A helical protein surface that mixes exposed leucines and alanines with charged side chains poses a double problem. A binder has to shield the hydrocarbon from water while leaving each charge either solvated or paired with a polar partner. The site considered here, on a cyclic nucleotide-binding domain-containing protein from an Acidimicrobiia bacterium, is such a surface, and the starting design was a helical minibinder of 67 residues. All structures and effects on binding described here were computed, with each outcome judged from a predicted interface and none measured.

Target sequence: MRHKDAKLELLRAVPLFANLDDGELADVGRHADEVSVGEGKVLVTQDTSGNSFYVIIEGRADVMKDGQKLAELGDGDFLGEMALLEDLPRSATVVTTAPTRVLEMHRRDFSSVLDSAPHLARKMLATLAHRLRHADEQLVT

Starting binder sequence: MDELERFKEQIEELLENLKYMSDSELIQTAAQLLQIYKNMSPKNRKIVIPKLQEFFDRIFEEIEKKQ

Backbone model:
């Protein structure tokens, strides 16, 4: 149970999952696998299609765009959350700078959960609808 | 050529085909449209938001029908 709680807490911080309760989050988490990689591993490559979302459990990575370092990622940071929902090119390259453990989730696995669980699909749609309304509020005052 | 007109046309085509789309496809499409919307000027966002909200409402109906 402690291991499952740590995975769920990492996933709970991801904005895409903001409206999920513990049971729904656990359903999503069953499709996230722990993977260990070495320093210098390219997790995603700019301008390529990618099908995986990652959460860094422990480690460090650099975010590179057009040859420039934009940011560093560490424990608890995530990348590619929208790859679970969109088939768009990656906006940056992410490369590890230390031995790193990640949670990895493939878009196909997430899509299968959504196709077989209409109640979860409605919660995800509600999350997107909230994002639409909040973006509009920031523009209108 | 008009960003607004192409966006509205895209939504209208999607509305005609909603019943043929899976739940994951419907959600993926909603996310894509939201991203396009976020990249629009504030003026254009105000113009298109009623159509985008209509699309979200129709997706809710389609997901409920598949139960």
């Amino acid at each position: 149970m402690r291991h499952k709680d740590a995975k769920l807490e990492l996933l709970r911080a991801v904005p895409l999952f903001a409206n999920l309760d513990d049971g729904e989050l656990a359903d999503v988490g069953r499709h996230a696998d722990e993977v260990s990689v070495g320093e210098g591993k390219v997790l995603v490559t700019q301008d390529t299609s990618g099908n995986s979302f990652y959460v860094i459990i422990e480690g460090r990575a650099d975010v590179m765009k057009d040859g420039q370092k934009l940011a560093e990622l560490g424990d608890g940071d995530f990348l590619g959350e929208m790859a679970l929902l969109e088939d768009l090119p990656r906006s940056a390259t992410v490369v590890t700078t230390a031995p790193t453990r990640v949670l990895e989730m493939h878009r196909r696995d997430f899509s299968s959960v959504l196709d077989s669980a209409p109640h979860l699909a409605r919660k995800m749609l509600a999350t997107l609808a909230h994002r639409l309304r909040h973006a509009d509020e920031q523009l209108v005052t | 050529m008009d960003e607004l007109e192409r966006f509205k046309e895209q939504i209208e085509e999607l509305l005609e085909n909603l019943k043929y789309m899976s739940d994951s496809e419907l959600i993926q499409t909603a996310a894509q449209l939201l991203q396009i919307y976020k990249n629009m000027s504030p003026k254009n966002r105000k113009i298109v938001i009623p159509k985008l909200q209509e699309f979200f409402d129709r997706i809710f109906e389609e997901i409920e029908k598949k139960q």

The binder met the target with its second and third helices. These covered a nonpolar strip that included target L85, L114, A121, L125, L128, L132 and L139, and formed polar links to target S111, D115 and R122. Throughout, residues numbered up to 67 belong to the binder, and those numbered 82 or higher belong to the target.

The first step was D23→L, at the start of helix 2. The aspartate had rested against target A121 and made a backbone hydrogen bond to D115. The mutant was predicted to bind more tightly and became the current lead. Leucine kept the hydrogen bond, which needs no particular side chain, and lay against L114, D115, P118 and A121. It probably helped both by covering this largely nonpolar patch and by removing a negative charge from beside D115.

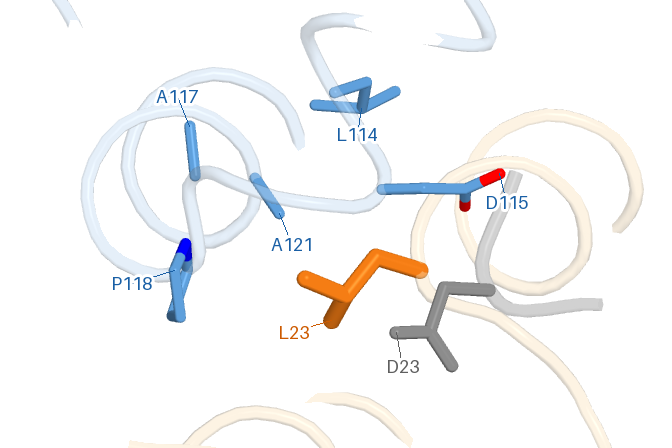
D23→L beside target L114, D115, P118 and A121, with the old side chain in gray, the new one in orange and target residues in blue. Here and below, any dashes link polar atoms that lie close in one sampled model; some don't hold up in repeat predictions, and the text doesn't count them.

Next came L23→V/R45→Y/E64→R. L23 occupied the patch just described, while on helix 3 R45 touched target L139 and E64 formed a salt bridge with R122. The modelled interface deteriorated, and the variant was dropped. Valine kept the backbone bond but its packing shrank to L114, tyrosine still met L139, and R64 only grazed R122. Either the shorter side chain at 23 or the replacement of an ion pair with like charges could explain the loss.

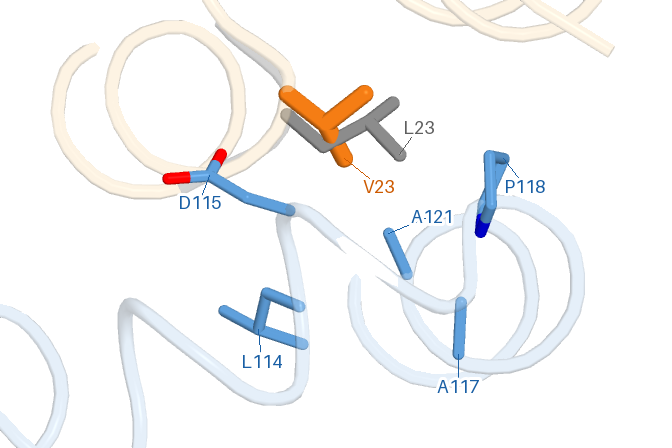
L23→V among target L114, D115, P118 and A121.

In S22→I/K38→H/F56→Q, the loop residue S22 had been hydrogen-bonded to target D115, K38 had brushed A135, and F56 on helix 3 had covered L125, L128, A129 and L132. This combination was computed to be strongly unfavorable. I22 lost the hydrogen bond, H38 made only glancing contacts, and Q56 retained just A129. Withdrawing a ring from the middle of the leucine strip was a likely cause, although it was not tested alone.

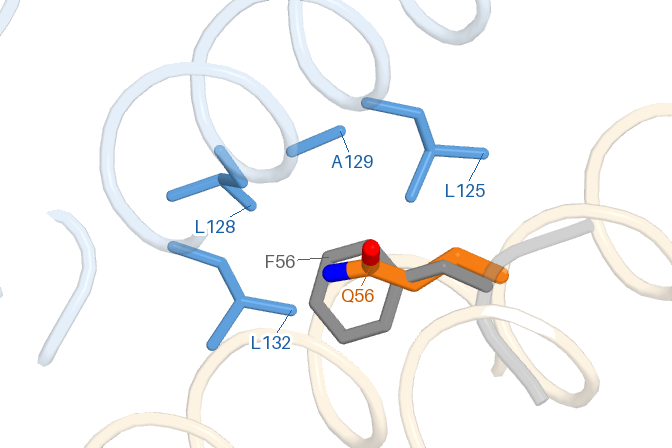
F56→Q facing target L125, L128, A129 and L132.

The step Q35→S/R45→Q/Q67→A altered residues touching target M82, L139 and P118, respectively. Predicted binding was essentially unchanged, so the current lead stayed. Serine gave up M82 and sat just within reach of E86 and L88, while Q45 and A67 kept their predecessors' partners. The long original side chains seemed to contribute little at these edges.

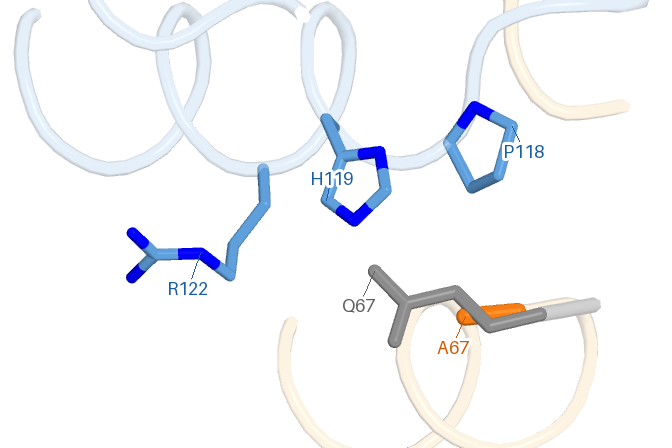
Q67→A near target P118, H119 and R122.

S22→A/Q35→S/Y37→W again changed the serine bonded to target D115 and the glutamine against M82, along with a helix 2 tyrosine that touched L132 and hydrogen-bonded to D136. The modelled interface improved, and all three mutations were carried forward. Tryptophan spanned L132 and A135, whereas A22 and S35 only skimmed D115 and E86. The broader ring may have helped, but the contacts gave no clear explanation: the hydrogen bonds from positions 22 and 37 were gone, and I49 and F56 had slipped off L132.

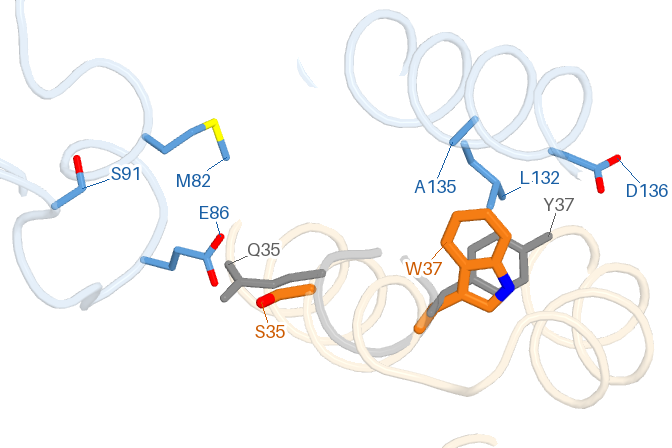
Y37→W and Q35→S with target M82, E86, L132, A135 and D136.

L23→F/L34→A/I63→Y changed three aliphatic residues. L23 lay in the patch between target L114 and A121, L34 covered L128 and L132, and I63 touched P118, A121, R122 and L125. The variant was predicted to bind more weakly and was set aside. F23 and A34 made only faint contact, and Y63 gained a hydrogen bond to H119 but left A121 and L125. The rings apparently fitted less well than the branched chains, and alanine was probably too short, though their separate costs were unknown.

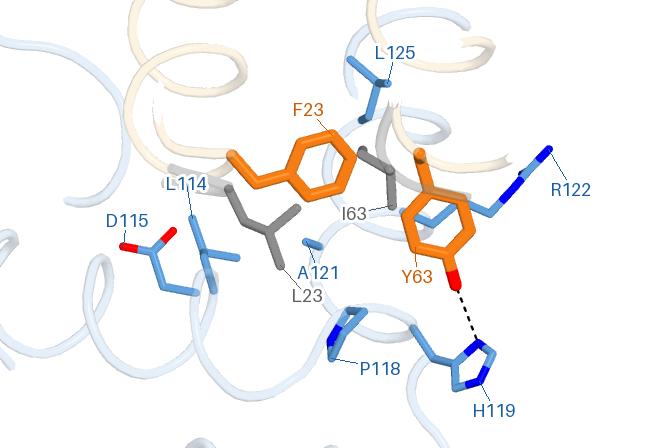
I63→Y and L23→F around target L114, D115, P118, H119, A121 and L125.

The following step was S24→N/I27→M/L52→T. S24 had touched target S111 and L114 and bonded to D115 through both backbone and side chain. I27 had nestled among L85, L114, A121 and L125, and L52 had met L132. The modelled interface deteriorated sharply, to the point that the binder could not be placed reliably. With no contacts to inspect, a disturbed polar anchor and poorer nonpolar packing both remained plausible causes.

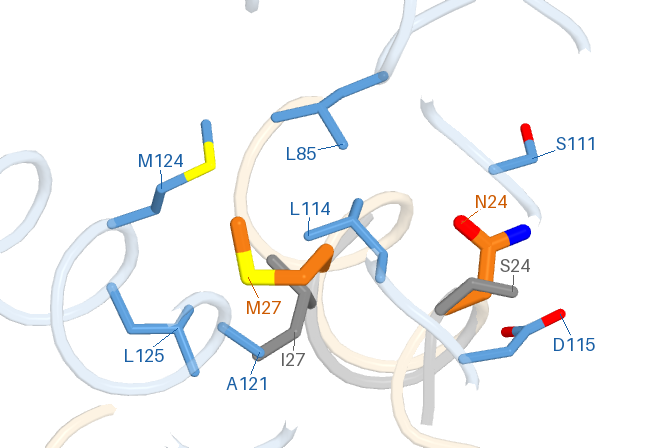
I27→M and S24→N with target L85, S111, L114, D115, A121 and L125.

F56→H/F60→L/Q67→A addressed helix 3 and the tail. F56 had covered target L125, L128 and A129, F60 had covered R122, L125 and A126, and Q67 had touched P118. The computed effect was about neutral, and the mutations were not kept. Histidine lay against L125, A129 and L132, leucine held R122 and L125, and alanine still reached P118. Phenylalanine was therefore not essential at either position in the model. Histidine may have served where glutamine had fared poorly because it preserves a flat ring.

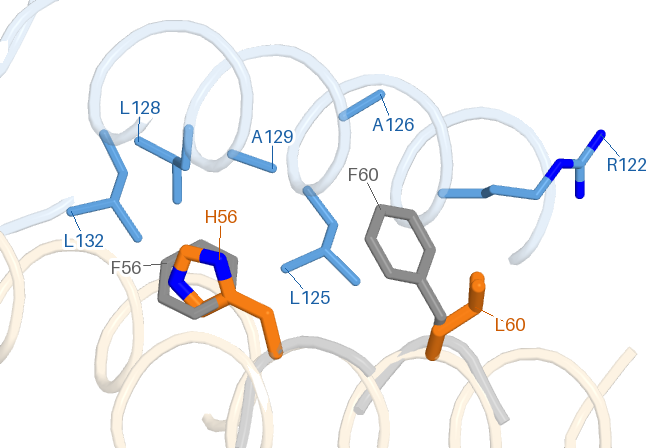
F56→H and F60→L along target R122, L125, A126, L128, A129 and L132.

Then came I27→N/K46→Y/I59→F. I27 sat in its nonpolar pocket, while K46 touched the target's terminal T141 and I59 touched L125. This variant was predicted to bind far more weakly, and no trustworthy arrangement of the complex emerged. An amide among leucines would give up water without finding hydrogen-bond partners, which made N27 a suspect, though crowding by F59 could also have contributed.

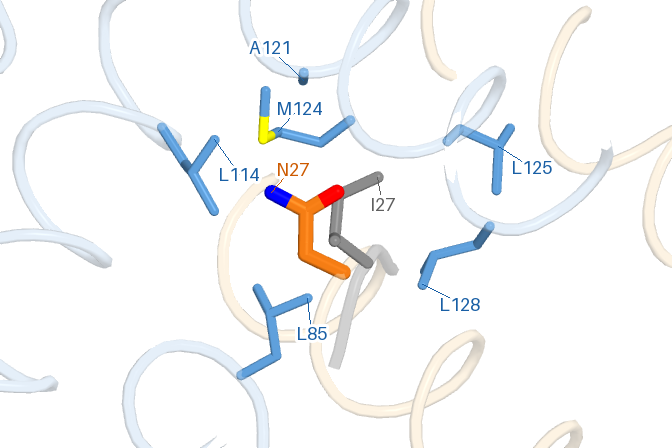
I27→N amid target L85, L114, A121 and L125, with the variant laid onto the earlier design's pose.

A22→G/L52→D/Q67→K replaced an alanine at the fringe of target D115, the leucine against L132 and the glutamine beside P118. The set was computed to be highly unfavorable, again leaving the binder's position uncertain. The likeliest culprit was a carboxylate introduced where a leucine had met a leucine. Both polar replacements of L52 had now accompanied large losses, but each came with other mutations.

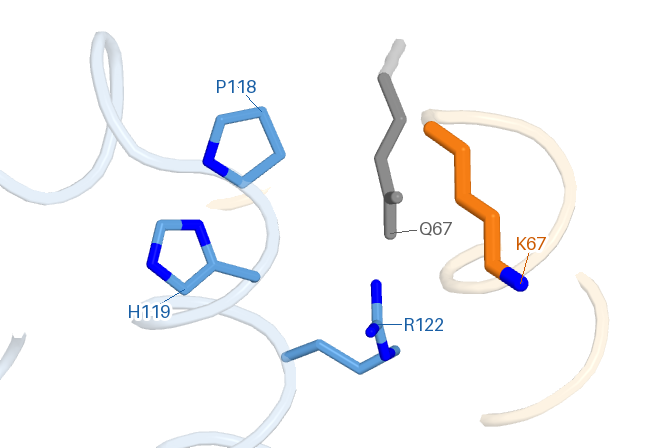
Q67→K near target P118, H119 and R122.

L23→R/I27→N/F56→Y changed the two helix 2 residues that shared target L114 and A121, together with the ring over L125, L128 and A129. Predicted binding was much weaker, with no dependable model of the complex. Every mutation added polarity against a mostly nonpolar surface. Since N27 had already appeared in a similar collapse, this step said little about arginine or tyrosine individually.

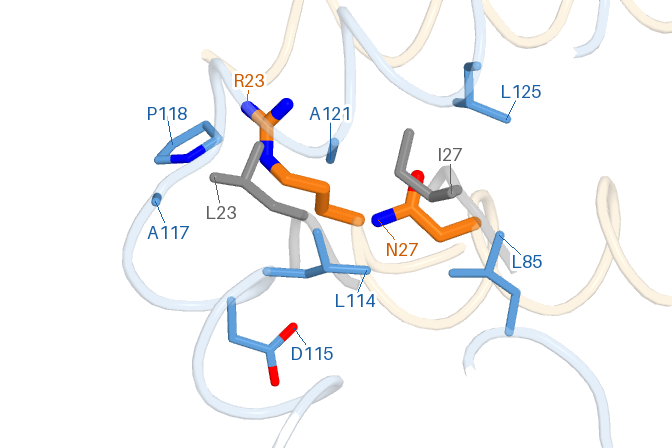
I27→N and L23→R with target L85, L114, D115, P118, A121 and L125.

The step A22→K/P42→K/R45→Q involved opposite ends of the interface. A22 had hardly reached target D115, and on helix 3 P42 had grazed L139 while R45 rested on it. The variant was predicted to bind more tightly and became the current lead. K22 now lay against D115, both K42 and Q45 met L139, and I49 and F56 regained L132. Lysine's methylene chain can cover a nonpolar surface while its charge stays in water, and K22 may also have complemented D115, although no salt bridge was seen. The credit belonged to the set as a whole.

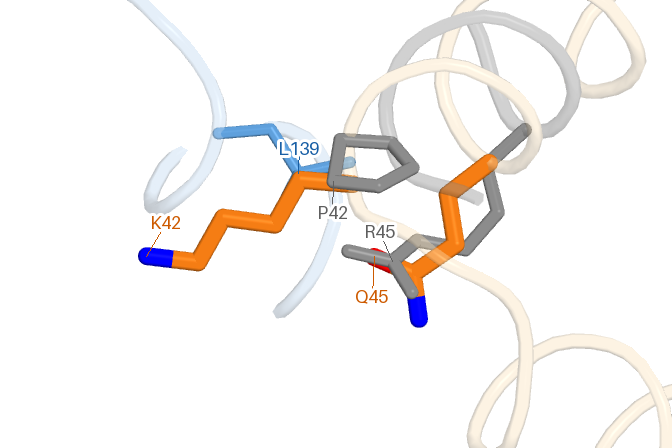
R45→Q and P42→K beside target L139.

K38→L changed a single helix 2 residue that had no stable contact with the target. It was computed to be unfavorable, and lysine was retained. Leucine only brushed A135, while elsewhere A31 gained L128 and Q28 lost its hydrogen bond to S111. A nonpolar side chain with almost nothing to cover probably offered little to offset such small rearrangements.

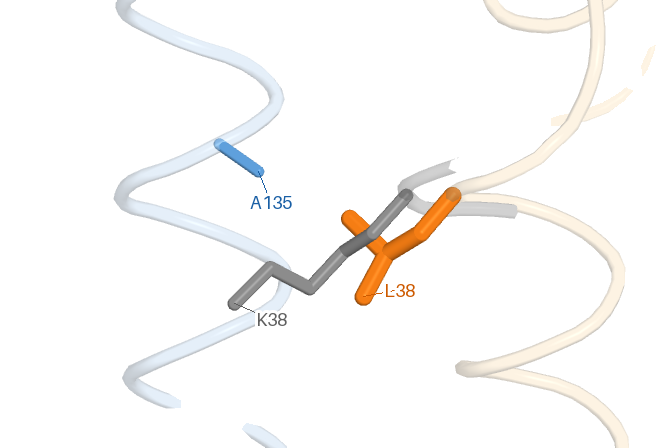
K38→L near target A135.

W37→Y restored the original residue in place of a tryptophan that by now touched target L132, A135 and L139. The modelled interface was about as good as before, and tryptophan stayed. Tyrosine touched only L132, so the extra reach of the larger ring seemed to matter little here. This also cautioned against crediting tryptophan alone for the earlier gain.

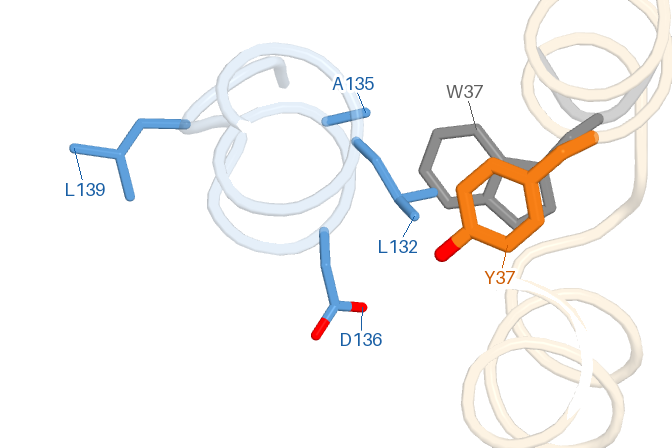
W37→Y with target L132, A135, D136 and L139.

In K42→Q/K66→Y/Q67→F, K42 had rested on target L139, and near the binder's C-terminus K66 had grazed P118 while Q67 lay against it. The mutant was predicted to bind more weakly and was discarded. Q42 kept L139, Y66 met P118, and F67 spread over P118, H119 and R122. However, I63 lost P118, and I27 and Q28 lost L85. The new aromatic contacts at the edge may have come at the expense of better ones farther in.

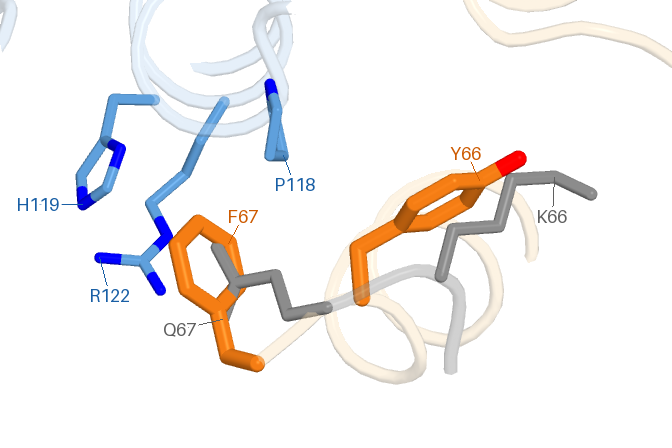
Q67→F and K66→Y by target P118, H119 and R122, with the old binder laid onto the new pose.

A30→G/A31→L/F56→P acted on the middle of both helices. A30 had skimmed target L125 and L128, A31 had touched L85, and F56 had stretched from L125 to L132. The modelled interface deteriorated severely. The binder shifted, with L31 contacting M82, L85, E86 and L128 and P56 contacting A129, L132 and R133, while L23 lost L114 and its backbone bond to D115. Glycine and proline both destabilize helices, and the bulkier L31 may have pushed the binder out of place.

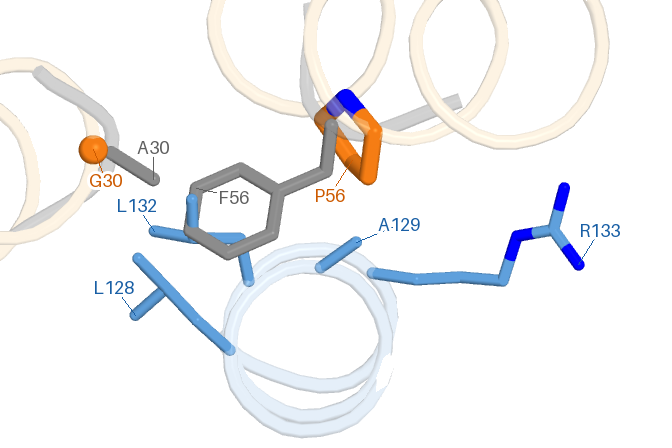
F56→P and A30→G with target L128, A129, L132 and R133, with the old binder laid onto the new pose.

Q32→E/I49→V changed a helix 2 glutamine at the margin of target E86 and a helix 3 isoleucine against L132 and D136. The pair was computed to be favorable and was kept. E32 lay along E86 and hydrogen-bonded to the backbone of D87, and V49 kept the isoleucine's partners. S35 also gained a hydrogen bond to E86 and W37 reached D136, while Q28 lost its bond to S111. Charge alone would argue against a glutamate beside this acidic loop, so the specific hydrogen bonds may have outweighed the repulsion, though valine could have contributed too.

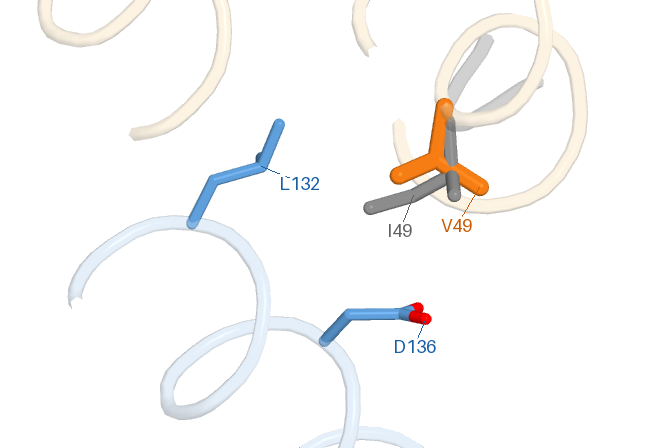
I49→V against target L132 and D136.

That variant was the best design overall, carrying S22→K/D23→L/Q32→E/Q35→S/Y37→W/P42→K/R45→Q/I49→V. It was predicted to bind far more tightly than the starting design, with a confidently modelled interface.

Final binder sequence: MDELERFKEQIEELLENLKYMKLSELIQTAAELLSIWKNMSKKNQKIVVPKLQEFFDRIFEEIEKKQ

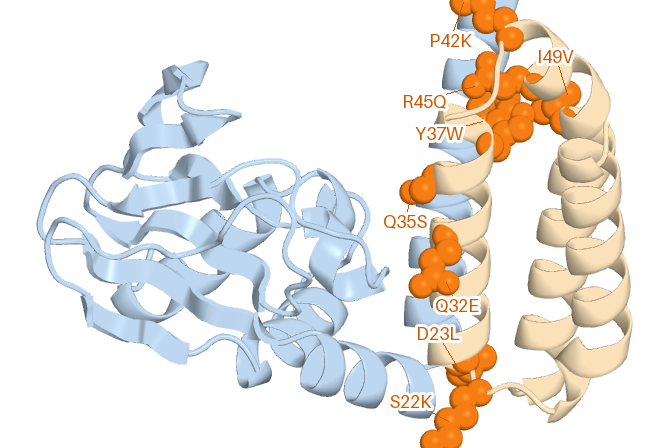
The whole final complex, with the target in pale blue, the binder in pale orange and the side chains that differ from the start as orange spheres.

For this target, the predictions favored a well-fitted nonpolar core. The clearest preference was for leucine over aspartate at binder position 23, against target L114, P118 and A121. Evidence from combined mutations supported keeping branched aliphatic residues at 27, 34, 52 and 63 and a flat ring at 56, along the target's leucine strip. Position 37 accepted tyrosine or tryptophan over L132, and 60 tolerated leucine.

Around that core, the favored designs kept S24 bonded to target D115 and E64 paired with R122. The best added E32 and S35 as hydrogen-bond partners for the E86–D87 loop, and had lysines at 22 and 42 beside D115 and L139. The predictions argued against amides or charges in the core, glycine or proline within the contacting helices, bulky rings at 23 or the C-terminus, and a leucine at 38, where the target offered almost nothing to cover.